Side-chain swaps in a minibinder against a helix-turn-helix protein

The starting design is a 66-residue minibinder of three helices, each of which rests against a DNA-binding helix-turn-helix protein from Morganellaceae. All structures and outcomes here are predicted by computation, and none has been measured.

Target sequence: MSLWKNPDSPLGITGFKDRLNTLIDKNSIRSFASECGISDATIRKYLSGQSLPGIDKVEAIVKYTGCSLEWLVTGKGTQQPAPPNNVTPKEIEAGWDYIFKSLTLEEKHRVISTFNRGGLQALFAEDILDTSRMISNLYQDV

Starting binder: SLSESEKRRIRGGLLYMFALYKNAYPGANPKFVLRYAIMAYAEQLESEEKKEYVAELYEEISRRLQ

Folding the sequences together gives this model.
Amino acid sequence: MSLWKNPDSPLGITGFKDRLNTLIDKNSIRSFASECGISDATIRKYLSGQSLPGIDKVEAIVKYTGCSLEWLVTGKGTQQPAPPNNVTPKEIEAGWDYIFKSLTLEEKHRVISTFNRGGLQALFAEDILDTSRMISNLYQDV
Amino acid sequence: SLSESEKRRIRGGLLYMFALYKNAYPGANPKFVLRYAIMAYAEQLESEEKKEYVAELYEEISRRLQ
Repeated sequence: MSLWKNPDSPLGITGFKDRLNTLIDKNSIRSFASECGISDATIRKYLSGQSLPGIDKVEAIVKYTGCSLEWLVTGKGTQQPAPPNNVTPKEIEAGWDYIFKSLTLEEKHRVISTFNRGGLQALFAEDILDTSRMISNLYQDV
Repeated sequence: SLSESEKRRIRGGLLYMFALYKNAYPGANPKFVLRYAIMAYAEQLESEEKKEYVAELYEEISRRLQ
């Protein structure tokens, strides 16, 4: 099953009913409506295309789901918002812990040994390091 | 088939992505936050086998969150 794929929908408000249906997916329409503070009958009118939500209803749907506002209203982009770029030190440390815990003992030893011999750059792929050095050399005549 | 080491790395990567989305969208319902973390993480994976494993994780976690 490919739950991570977004079906196509018409751009603009014509496709709103299709995007709302995709957003609800297999969830109970009654439950979804209740969580958004919108009547069951009103959500069903949106899904059939009989009416469009006002801005307040769109805001309620976006707050409950966290979906992309632009996608919901216009069909541009994807249902999921862009991955967050601002990361706290705590999240970085947790991400490191997840990576480290996923390694075998031998892989952990290799990572530690490699870093102790050559630092952060030793952990990069050799092709990436070579490309970076070539770019840096091109700018040396500044 | 994926090795146990590969599965552990995928689980760790998903947990990290979920933590990022949960922090960025704290008011959103966790089932949607999980869906978005799955979608964003799966896009980063190179193989369909790894993407399918992430989809299996999503179904298992979603079942438990009911």

Binder helix 1 follows the target helix bearing E91, Y98 and S102, and reaches the loop containing target P81, P83 and P84. Binder N29 then makes a backbone hydrogen bond with target Y64. Helix 2 crosses target L23, T65 and Q79, and joins helix 3 near target L3 and W4. Each trial modifies the incumbent, the best design so far, and is judged against it.

Trial 1 is R9Y/F32W. Binder R9 rests on target S102, and binder F32 lies among target L23, F32, Y64 and T65. The pair ranks level with the incumbent. Y9 only grazes S102, while W32 keeps most of its patch, reaches target N27 and hydrogen-bonds to the L23 backbone. The site appears to have room for a larger ring, though the swaps could offset each other.

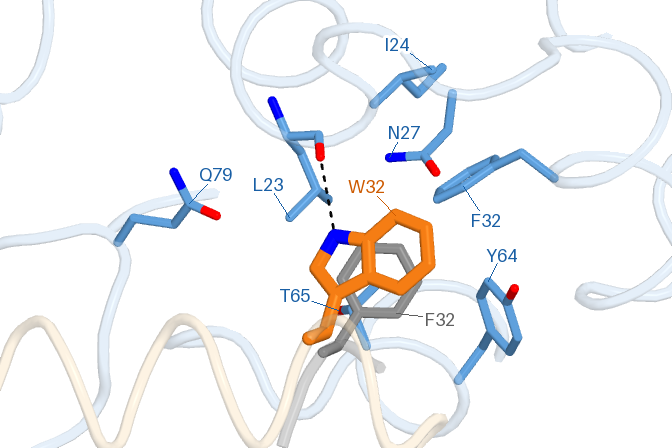
Binder F32W, with the old side chain gray and the new one orange, among target L23, N27, F32, Y64 and T65 in blue. Here and below, any dashes link polar atoms that lie close in one sampled model; the text goes by what most predictions agree on, which may be fewer bonds.

Trial 2, E59I, replaces a helix 3 glutamate that just brushes target L3. Affinity is expected to stay about the same. The isoleucine finds no lasting partner, and binder A42 loses touch with target W4. Position 59 is probably too peripheral for a hydrophobic group to become buried against the target.

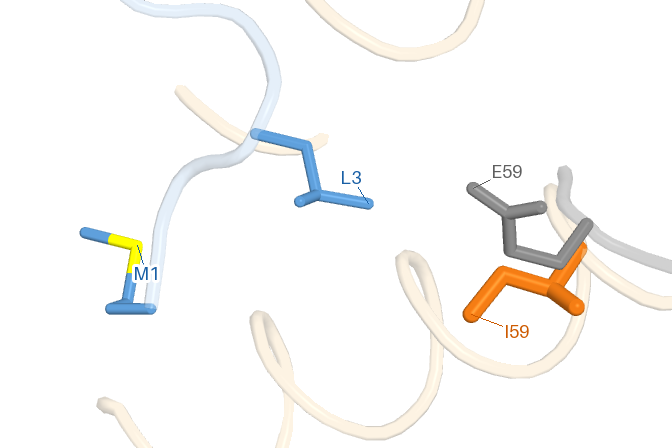
Binder E59I with target M1 and L3.

Trial 3, R8A, removes a helix 1 arginine that lies against target S102 and hydrogen-bonds to its backbone. The swap is computed to be neutral. Alanine makes no persistent contact, and binder Y16 parts from target Y98. The arginine's bond may be worth little because water can serve the same groups.

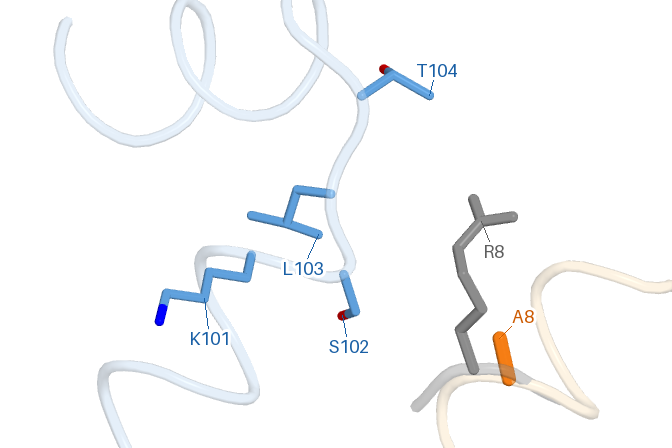
Binder R8A beside target K101, S102, L103 and T104.

In trial 4, Y16H changes the helix 1 tyrosine that covers target G95 and Y98. Predicted binding hardly moves. Histidine keeps both contacts and bonds to the backbone of target E91, while binder Y36 trades its hydrogen bond with target Q79 for bonds to the T65 and C67 backbone. Either flat ring seems able to cover the surface that glycine leaves open.

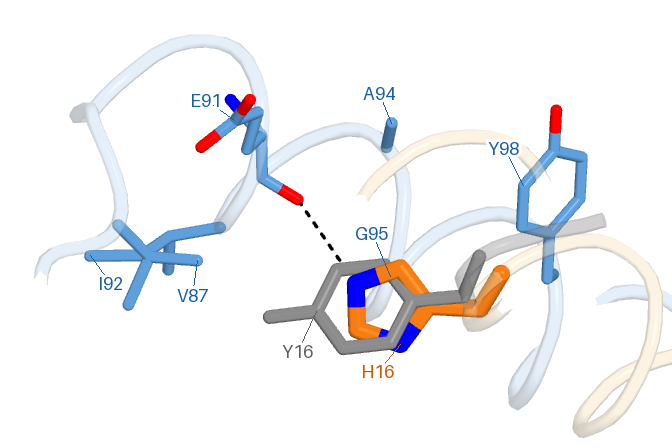
Binder Y16H with target E91, G95 and Y98.

Trial 5 combines R8Q/K31N, altering the arginine at target S102 and a helix 2 lysine that hydrogen-bonds to target N27. The ranking is essentially unchanged. Q8 touches S102 without a hydrogen bond, and the shorter N31 has no steady partner. Binder Y16 loses target Y98, and binder Y36 shifts its bond from target Q79 to the T65 backbone. Neither original side chain looks essential.

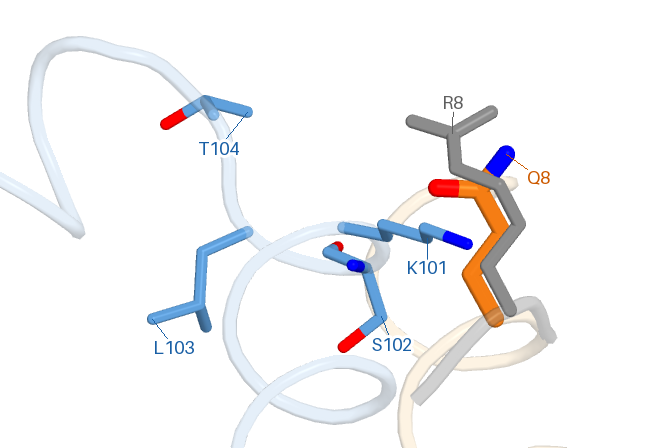
Binder R8Q near target K101, S102 and T104.

Trial 6, G27A, adds a methyl group in the loop after helix 1, where glycine skims target K63. No real change in affinity is predicted. Alanine sits more fully against K63, while binder Y58 moves from target L3 to W4 and binder A42 loses W4. These small gains and losses may cancel. The starting design remains the incumbent.

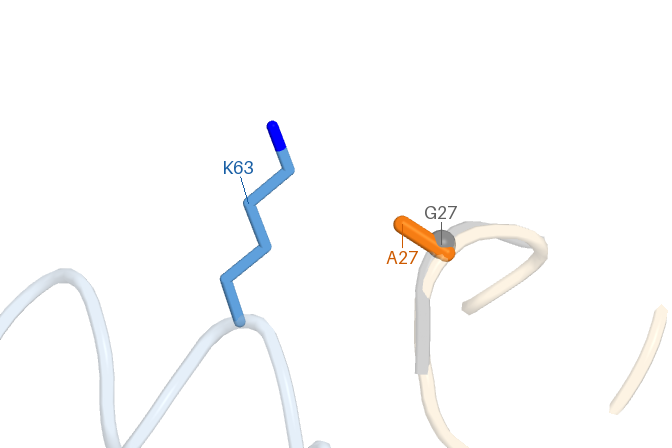
Binder G27A next to target K63.

Trial 7 is Y36N, in helix 2. The tyrosine spreads across target G66, C67, Q79, Q80 and P81 and hydrogen-bonds to Q79. This swap is predicted to strengthen binding, and it is carried forward. Asparagine bonds to the backbone of target T65 and G66 and still touches Q80. Elsewhere, binder M17 meets target P83, binder I38 meets target L3, and binder R35 bonds to the target T22 backbone, although binder M39 leaves target W4. A short amide probably suits the exposed backbone here better than a bulky ring does, and may let its neighbors settle closer.

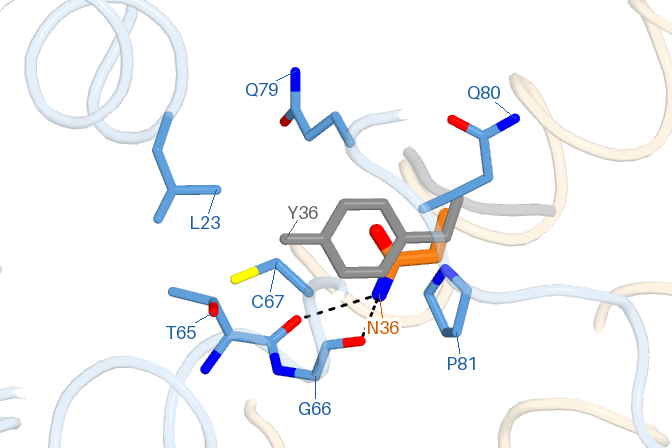
Binder Y36N among target T65, G66, C67, Q79, Q80 and P81.

Trial 8, L20F, enlarges a helix 1 leucine nestled among target P84, V87 and E91. The variant ranks lower, so leucine stays. Phenylalanine retains P84 and V87 but loses E91. Farther away, binder F32 loses target L23 and binder V54 loses target W4. The rigid ring likely fits this spot less well and shifts the binder's seating.

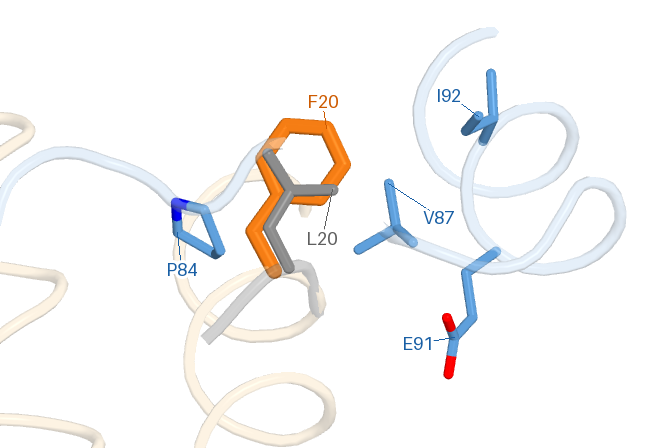
Binder L20F with target P84, V87, E91 and I92.

Trial 9, A28R, changes a loop alanine in faint contact with target K63, Y64, T65 and G66. It is expected to reduce affinity sharply and is set aside. Arginine lies against K63 and bonds to its backbone, and binder N36 gains target P81. However, the backbone bond between binder N29 and target Y64 disappears, along with binder R35's bond to target Q79 and binder F32's contact with target L23. A long side chain probably pries the loop away, costing more than its new contacts return.

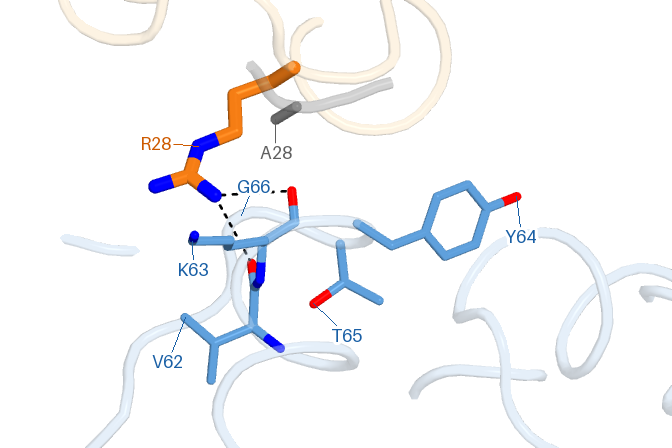
Binder A28R beside target K63, Y64, T65 and G66.

Trial 10 is S5L, near the start of helix 1, where the incumbent's serine hydrogen-bonds to target E107. The two designs rank alike. Leucine gives up that bond and only brushes target S102 and T104, which suggests that this edge of the interface contributes little.

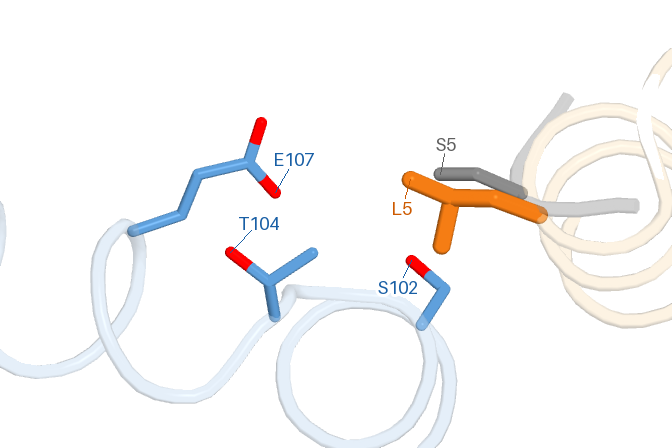
Binder S5L with target S102, T104 and E107.

Trial 11, R8E, reverses the charge of the residue bonded to the target S102 backbone. The computed effect is negligible. Glutamate still touches S102 but lacks the bond, while binder F32 and I38 lose target L23 and L3, respectively. With alanine, glutamine and glutamate all tolerated, position 8 appears largely indifferent to charge and length.

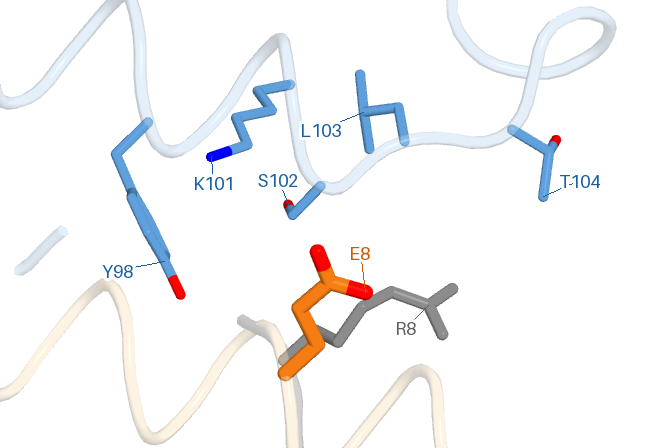
Binder R8E near target Y98, K101 and S102.

In trial 12, I38L reshapes a helix 2 side chain that rests against target L3 and W4. Binding is predicted to hold steady. Leucine keeps only a glancing contact with L3, so the isoleucine's packing seems to bring little net benefit.

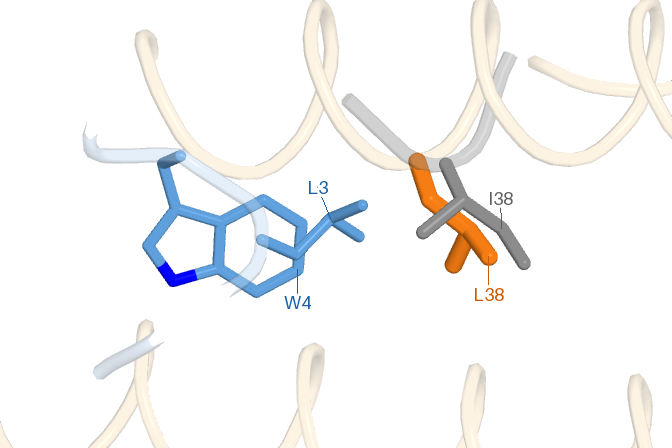
Binder I38L with target L3 and W4.

Trial 13, F32K, puts a charge in place of the binder ring that contacts target L23, F32, Y64 and T65. It ranks alongside the incumbent. Lysine lies along Y64 and T65 and hydrogen-bonds to target N27 and the L23 backbone. Binder R35 exchanges its own L23 bond for a salt bridge with target D25, binder R9 loses a salt bridge with target E107, and binder I38 loses target L3. Lysine's hydrocarbon stem and polar tip may together compensate for the ring.

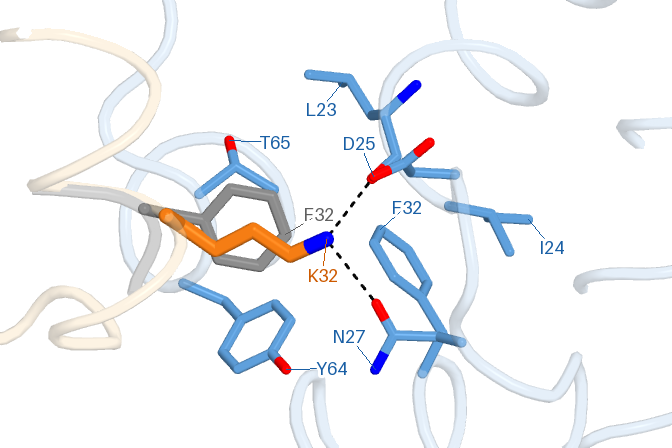
Binder F32K among target L23, D25, N27, F32, Y64 and T65.

Trial 14 is M39R/E43F, both in helix 2. The methionine touches target L3, Q79 and Q80, and the glutamate hydrogen-bonds to Q80. Together the swaps are computed to be favorable, and both enter the incumbent. R39 stays against Q79 and Q80 and bonds to target N6, Q80 and the L3 backbone, whereas F43 has no stable target contact. Binder Y16 gains target E91, while binder F32, R35 and I38 lose their links to target L23, T22 and L3, respectively. The gain could come from the arginine's bonds, from replacing the glutamate, or from both.

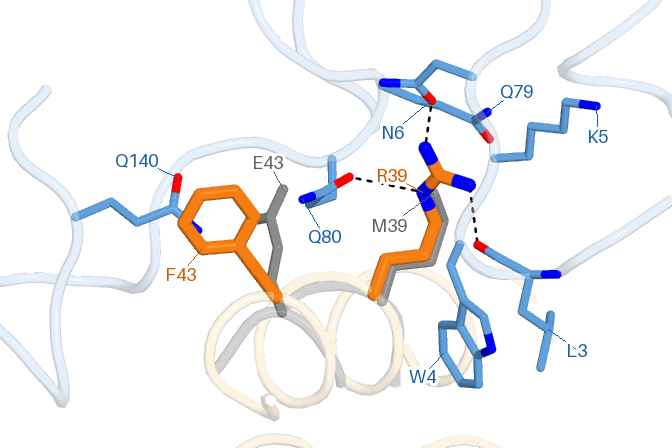
Binder M39R/E43F with target L3, W4, N6, Q79 and Q80.

Trial 15, I38A, trims the isoleucine, which now leans on target W4. The swap is expected to enhance affinity and is kept. Alanine scarcely reaches target L3, but binder R35 regains its bond to the target T22 backbone and binder R39 settles against L3. Binder Y16 and M17 lose target E91 and P83, respectively. Since the similarly sized leucine is neutral in an earlier incumbent, reduced bulk may be what helps helix 2 sit well.

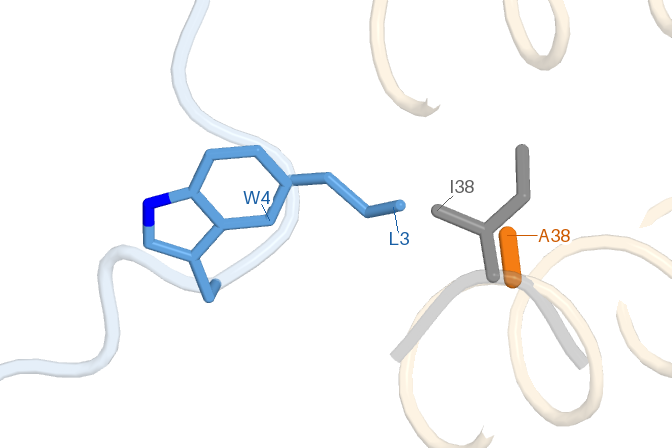
Binder I38A beside target L3 and W4.

Trial 16, R39M, restores methionine where arginine contacts target L3, Q79 and Q80 and bonds to Q80 and the L3 backbone. Predicted affinity is about the same, and the incumbent stands. Methionine lacks those bonds but lies against target W4, Q79 and Q80. Binder M17 and Y25 gain target P83 and G66, respectively, while binder R35 loses its packing against target L23. Arginine therefore seems dispensable here. That hints at a role for E43F in trial 14, but the contacts do not explain one, and position 38 has changed in between.

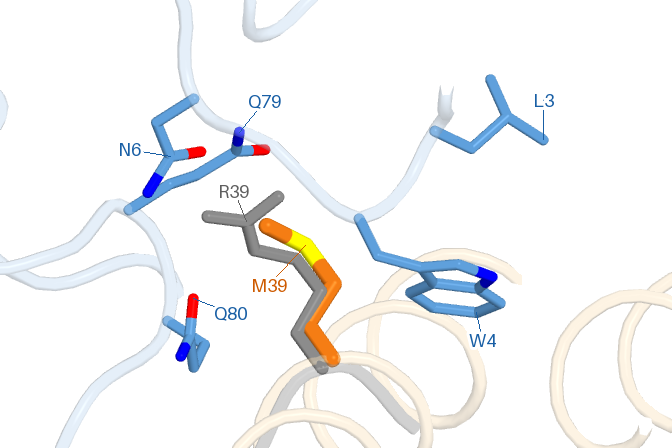
Binder R39M with target L3, W4, N6, Q79 and Q80.

The best design overall is that of trial 15, carrying Y36N/I38A/M39R/E43F. It ranks far higher than the start, and its interface is predicted with confidence.

Final binder: SLSESEKRRIRGGLLYMFALYKNAYPGANPKFVLRNAARAYAFQLESEEKKEYVAELYEEISRRLQ

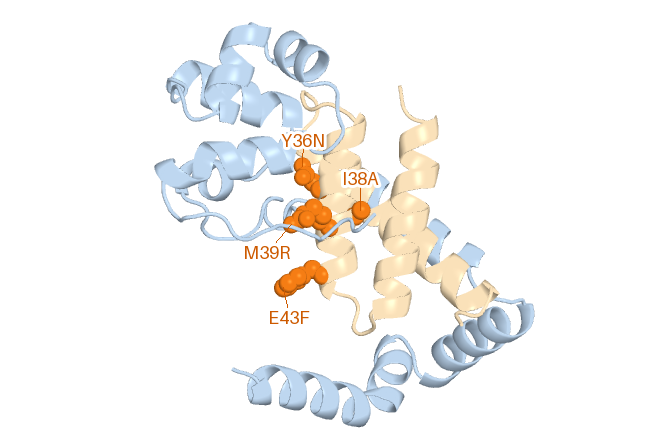
The whole final complex, with the target pale blue, the binder pale orange and the side chains of Y36N/I38A/M39R/E43F as orange spheres.

The predictions favor a binder that combines close nonpolar packing with hydrogen bonds to the target's backbone. On helix 1, L15 and a ring at position 16 cover the area around target Y98, while L20, Y21 and A24 meet the proline-rich loop. Leucine is preferred to phenylalanine at 20. In the following loop, a small residue at 28 appears to protect the backbone bond from binder N29 to target Y64.

On helix 2, the predictions favor a short amide at 36 for the backbone of target T65 and G66, alanine at 38, and phenylalanine at 43 with either arginine or methionine at 39. Binder R35 supplies further backbone bonds, though it is never varied. Binder position 32 accepts an aromatic ring or lysine, and the swaps at 5, 8, 9, 27, 31 and 59 make little difference. The main thing to avoid is added bulk at 20 and especially at 28, where the larger residues tried are predicted to weaken binding and disturb contacts beyond their own.